Researcher: The surface this nanobody covers on its target, a minor capsid protein, is a patch of strands and adjoining loops.

The target sequence is: MRYNKRVSFSKETKGSYNPKTSKYDVKEQVYNEVPCNISPLSPQRTNLEYGDVTKDINVIRLNGYFEPQVTHAYIKGVKHIITKRIDYEHDTVFYAEEVK

The starting binder is: EVQLLESGGGEVQPGGSLRLSCAASGFTVGLAPMSWYRQAPGKQREWVSTILVSESIYYAESVKGRFTISRDNAKNTLYLQMSSLRAEDTAVYYCAAAAPGITTVTVSDEESWNYWGQGTLVTVKP

Modelled complex:
Amino acid sequence: MRYNKRVSFSKETKGSYNPKTSKYDVKEQVYNEVPCNISPLSPQRTNLEYGDVTKDINVIRLNGYFEPQVTHAYIKGVKHIITKRIDYEHDTVFYAEEVK
Amino acid sequence: EVQLLESGGGEVQPGGSLRLSCAASGFTVGLAPMSWYRQAPGKQREWVSTILVSESIYYAESVKGRFTISRDNAKNTLYLQMSSLRAEDTAVYYCAAAAPGITTVTVSDEESWNYWGQGTLVTVKP
Repeated sequence: MRYNKRVSFSKETKGSYNPKTSKYDVKEQVYNEVPCNISPLSPQRTNLEYGDVTKDINVIRLNGYFEPQVTHAYIKGVKHIITKRIDYEHDTVFYAEEVK
Repeated sequence: EVQLLESGGGEVQPGGSLRLSCAASGFTVGLAPMSWYRQAPGKQREWVSTILVSESIYYAESVKGRFTISRDNAKNTLYLQMSSLRAEDTAVYYCAAAAPGITTVTVSDEESWNYWGQGTLVTVKP
């Protein structure tokens, strides 16, 4: 398996109270340019997994375990929501749907 | 090497408009959180706006509704569209970015940003 593609990930969380704005701040954690393999989920597997053969799901396979919790993936700058994560003993795989 | 280069500053009359540009090199705009700051003469530098990798956008209350942050990934450039300009908007405007790689930013916290441009002067005539 080749890991010649790149994916970035993000997660937004609530930050500390900011007295200058009188509001809770926002934090963004970003993990850029992670080596990966990307392939489309087949229509058969899409139907089995999501009940909808028309969904466009990308399977993002990392070369190793990915400890951080993330909610979004960016493939060539295109935002995706992570819909499923599978942690194998030494690898992490994400399923991601493009946000339109 | 990451570099940020602001342009588009100048003199404008009250009520006028300007668009500031921040040309980035050494990283891809859209893969790092970015922000605009400004510093008026004799004052501390203040946060103006932030755009996150997620495309979430935040503004300081003093500019909300008048300023628009945006980015053009094809041109690798961040923008600040300023309208309804006022004398109190007179300042040197700075572009800032978080380091590429693994980063955590707090939207309005000046310490979030690793790289800063040289600044571009905006003068709103009295």

How do they meet?

Modeller: The binder's CDR3 runs along a target strand, with T103, V105 and V107 pairing backbone to backbone with target V30, E28 and V26. CDR2 covers target E12 and E28, and CDR1 reaches target N32. Numbering is sequential along each chain, not an antibody scheme. Every structure and binding outcome here is computed, not measured.

Researcher: The starting binder is our parent sequence, the one to beat. What does P33Y in CDR1 do?

Modeller: It is expected to make a far weaker binder. Proline only grazes target E28 and V30, and with tyrosine no reliable binding arrangement emerges. The larger ring may not fit there.

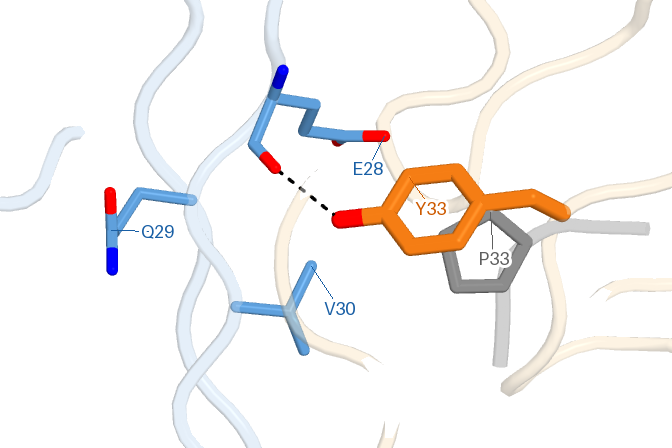
P33Y with target E28, Q29 and V30, showing the old side chain in gray, the new in orange and target residues in blue. Dashes in these pictures mark polar contacts in a single prediction; a bond that most other predictions lack is treated as absent in the text.

Researcher: And L52R, in CDR2?

Modeller: A far weaker binder is expected. Leucine rests against target E12 and E28. Arginine might seem a natural partner for those acids, but the complex cannot be modelled with confidence, which suggests that fit matters more than charge.

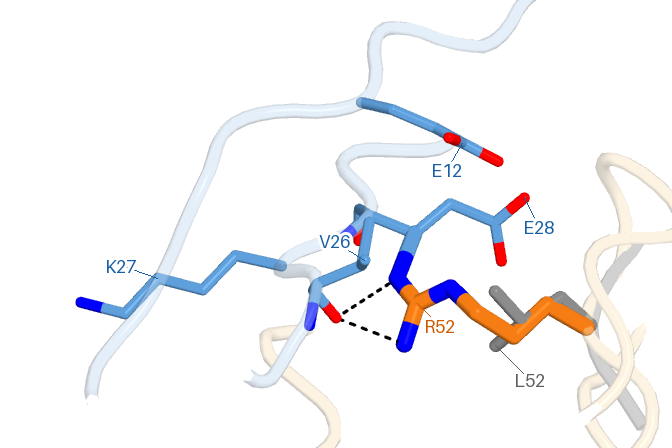
L52R with target E12, V26, K27 and E28.

Researcher: What about L31Y in CDR1?

Modeller: Predicted binding is about the same. The hydrogen bond to target N32 uses the binder's backbone and survives the swap. Tyrosine adds packing against target E33, without evident benefit.

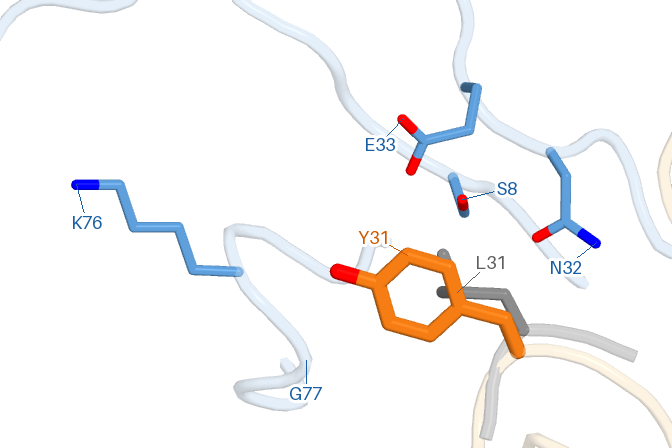
L31Y near target N32 and E33.

Researcher: How does Y58W in CDR2 fare?

Modeller: It is expected to bind much like the parent sequence. Tryptophan keeps the packing on target V26 and also reaches K23, while binder E61 loses its salt bridge to that lysine. The two changes may offset each other.

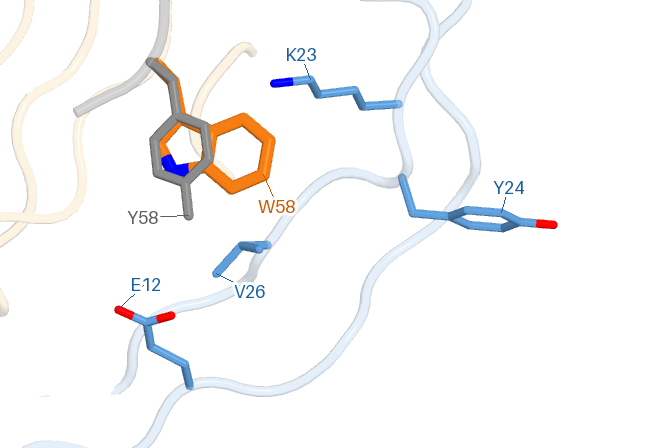
Y58W with target E12, K23, Y24 and V26.

Researcher: And S54H in the same loop?

Modeller: No real change in binding is predicted. The backbone bonds to target E28 and K79 stay, while serine's hydrogen bonds to E12 and E28 give way to bonding and packing with target H72. Elsewhere, the binder gains contacts with target Y24 and loses some with K23 and D25.

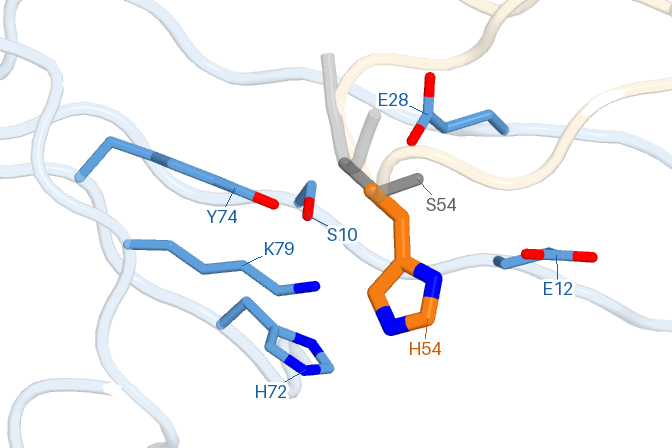
S54H among target E12, E28, H72 and K79.

Researcher: What does V105K do in CDR3?

Modeller: Expected binding stays level. Lysine makes the same backbone pairing with target E28 as valine. Binder E61 and K64 lose touch with target K23, and binder S108 loses its bond to target D25, at no apparent net cost.

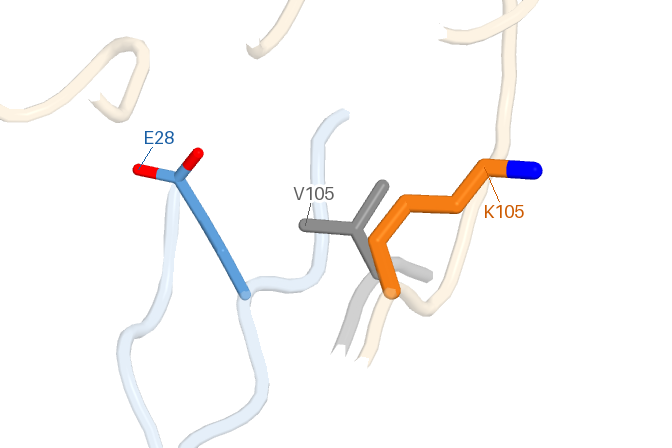
V105K beside target E28.

Researcher: And S108R, further along CDR3?

Modeller: This should be a comparable binder, by prediction. Serine hydrogen-bonds to target N18 and D25, whereas arginine only brushes D25, so those bonds seem dispensable in this parent sequence.

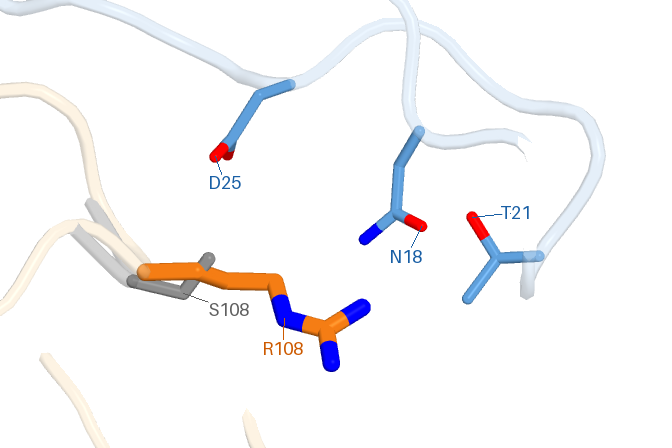
S108R with target N18, T21 and D25.

Researcher: What about its neighbour, D109Y?

Modeller: Predicted binding hardly moves. Aspartate scarcely reaches target D25, while tyrosine lies against it, and binder T106 gains packing on target K27. Neither the added contact nor removing an acid near another acid appears to help.

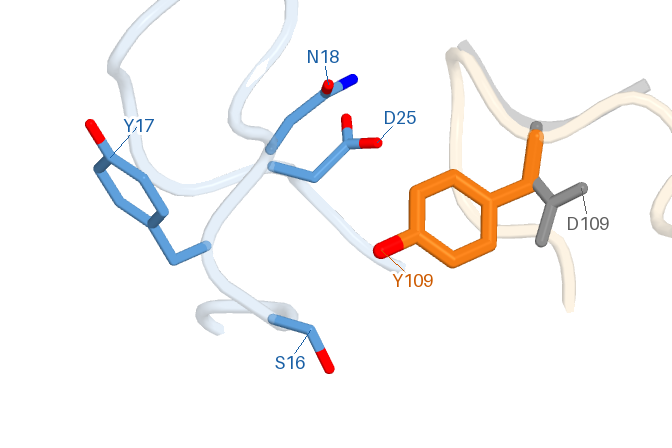
D109Y with target Y17, N18 and D25.

Researcher: Back in CDR2, how does L52K do?

Modeller: It is expected to be a much weaker binder. Leucine's packing on target E12 and E28 gives way to an uncertain placement of the nanobody. As with arginine, a long, positive chain seems a poor substitute for a compact hydrophobic one.

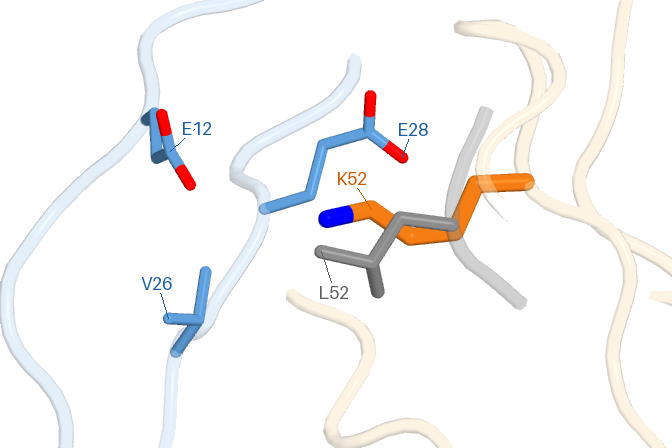
L52K with target E12, V26 and E28.

Researcher: And L52W?

Modeller: Again the prediction is a far weaker binder, with no dependable model of the complex. Tryptophan is uncharged, so charge alone cannot explain these results. All three replacements are larger than leucine, suggesting limited room against target E12 and E28.

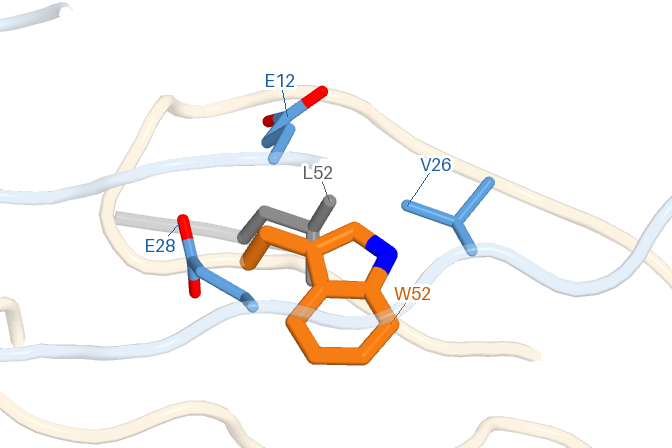
L52W with target E12, V26 and E28.

Researcher: What happens with G101R in CDR3?

Modeller: This is expected to be a far stronger binder, and it becomes the parent sequence. Glycine only skims target V30, Y31 and N32, whereas arginine forms a backbone-to-backbone hydrogen bond with N32, extending the strand pairing. Replacing flexible glycine may favor that extended shape, so the charge need not be the cause.

Elsewhere, binder L31 now packs against target Y74, and binder W47 and Y58 against target Y24. Binder E61 and K64 lose contact with target K23, as does binder T106 with target D25.

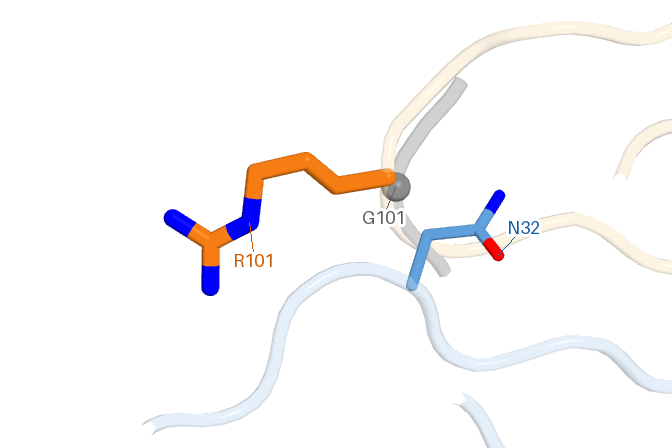
G101R beside target N32.

Researcher: With R101 in place, what does S108R do?

Modeller: Now a weaker binder is expected. In this parent sequence, serine bonds to the backbone of target Y24, while arginine makes only glancing contact with T21 and D25. Binder W47, Y58 and K64 also lose their contacts with Y24, and K64 sits near the like charge of target K23. That disruption may explain why a previously neutral mutation now has a cost.

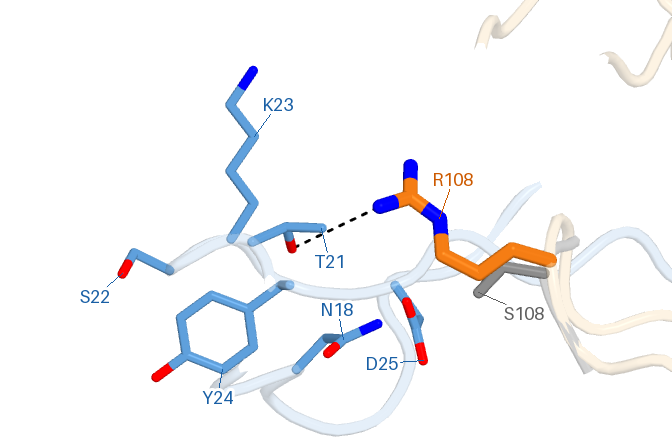
S108R with target T21, K23, Y24 and D25.

Researcher: How about V53H in CDR2?

Modeller: Predicted binding is much weaker. Histidine keeps the backbone bond to target E28 and the packing on V30 and Y74, but no longer packs against E28, and binder L31 loses contact with Y74. A larger, polar ring probably suits this partly hydrophobic spot less well than valine.

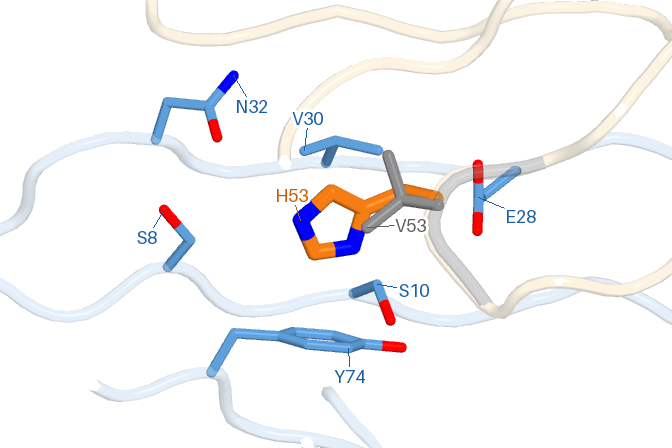
V53H among target E28, V30 and Y74.

Researcher: And P100G in CDR3?

Modeller: A stronger binder is expected, so this mutation joins G101R in the parent sequence. Proline hardly meets target N32, while glycine hydrogen-bonds to it through its backbone. Removing the rigid ring may let the loop settle there, although binder V53 gives up its packing on target E28.

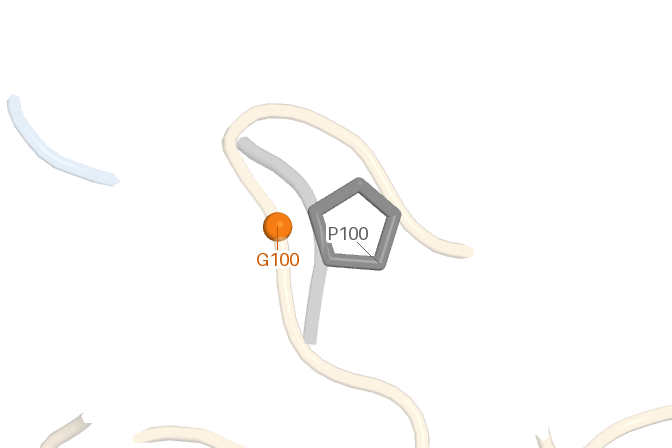
Close-up of P100G in the binder.

Researcher: What does V105K do in this parent sequence?

Modeller: Here it is expected to give a far weaker binder. The backbone pairing with target E28 persists, binder T106 loses a hydrogen bond to target K27, and binder V53 regains packing on E28. Those small shifts do not explain so large a drop from a mutation that is neutral in the starting binder.

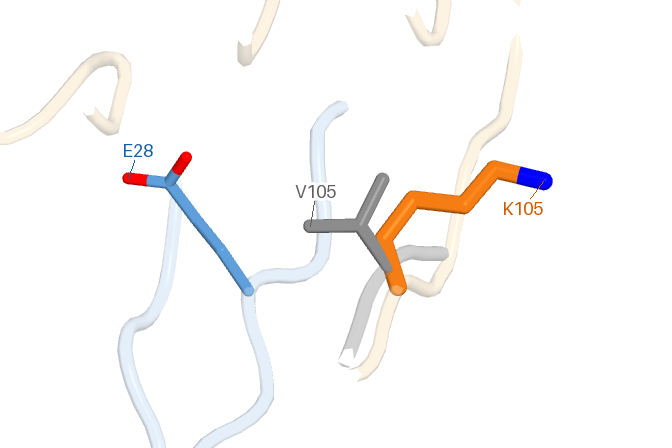
V105K next to target E28.

Researcher: And T106D, beside it?

Modeller: Expected binding is essentially unchanged. Threonine's hydrogen bond to target K27 becomes a salt bridge with some packing. The cost of stripping water from the charges may cancel their attraction, and the parent sequence keeps threonine.

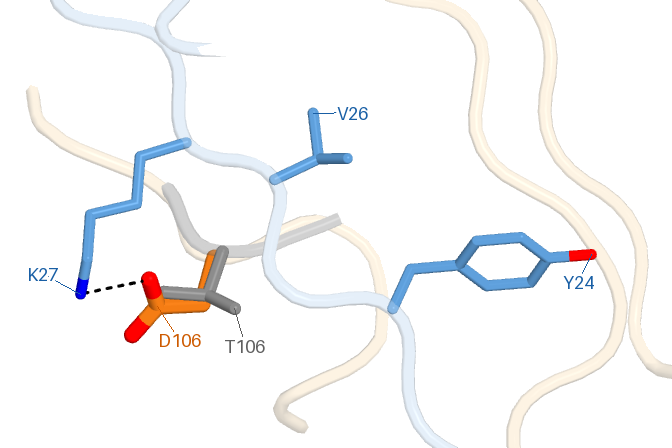
T106D with target Y24, V26 and K27.

Researcher: How does P33Y fare alongside G100 and R101?

Modeller: This trial also predicts a far weaker binder. Proline now rests on target V30. Tyrosine packs against E28 and V30 and hydrogen-bonds along that strand, but binder L52, S56 and Y58 all lose contacts with target E12, while only S54 gains packing there. The ring seems to make its own contacts at the expense of CDR2.

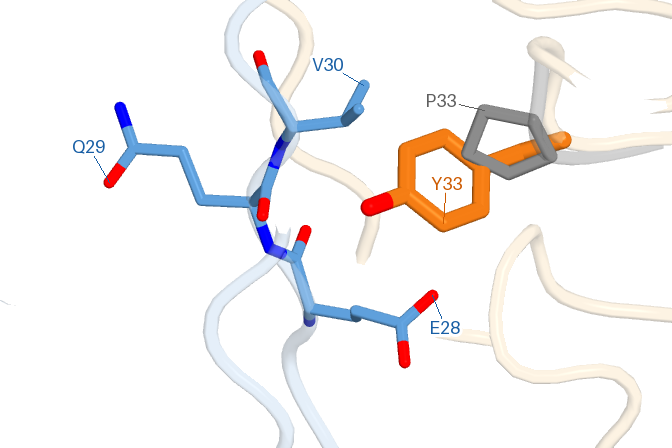
P33Y beside target E28, Q29 and V30.

Researcher: Which design comes out best overall?

Modeller: G101R/P100G, which is expected to be a far stronger binder than the start and has a confidently modelled interface.

Its sequence is: EVQLLESGGGEVQPGGSLRLSCAASGFTVGLAPMSWYRQAPGKQREWVSTILVSESIYYAESVKGRFTISRDNAKNTLYLQMSSLRAEDTAVYYCAAAAGRITTVTVSDEESWNYWGQGTLVTVKP

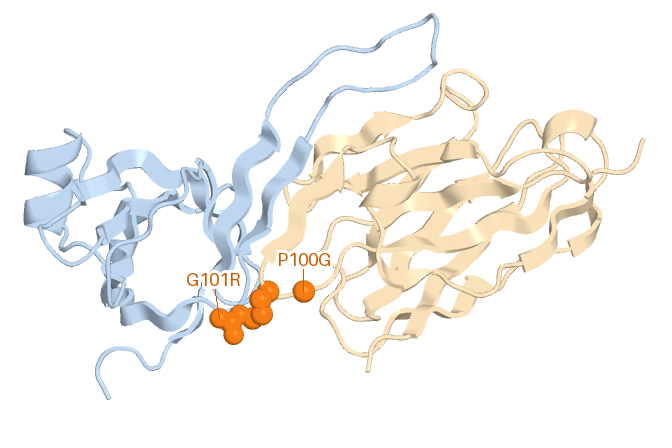
The whole complex, with the target pale blue, the binder pale orange and G101R/P100G as orange spheres.

Researcher: So what does this target want from a binder?

Modeller: The predictions favor a CDR3 that pairs its backbone with target V26 through N32, using binder V107, V105, T103 and R101, helped by flexible G100. They favor compact hydrophobic side chains at binder P33, L52 and V53, against target E12, E28, V30 and Y74. Around these, the hydroxyls of binder S54, S56 and Y58 bond to target E12, while binder W47, Y58, K64 and a small, polar S108 help hold target Y24.

They argue against larger residues at binder positions 33, 52 and 53, even when the charge looks complementary. Extra side-chain contacts at 31, 58, 106 or 109 bring no predicted gain. V105K and S108R are also best avoided: both look harmless at the start, yet weaken predicted binding in an improved parent sequence.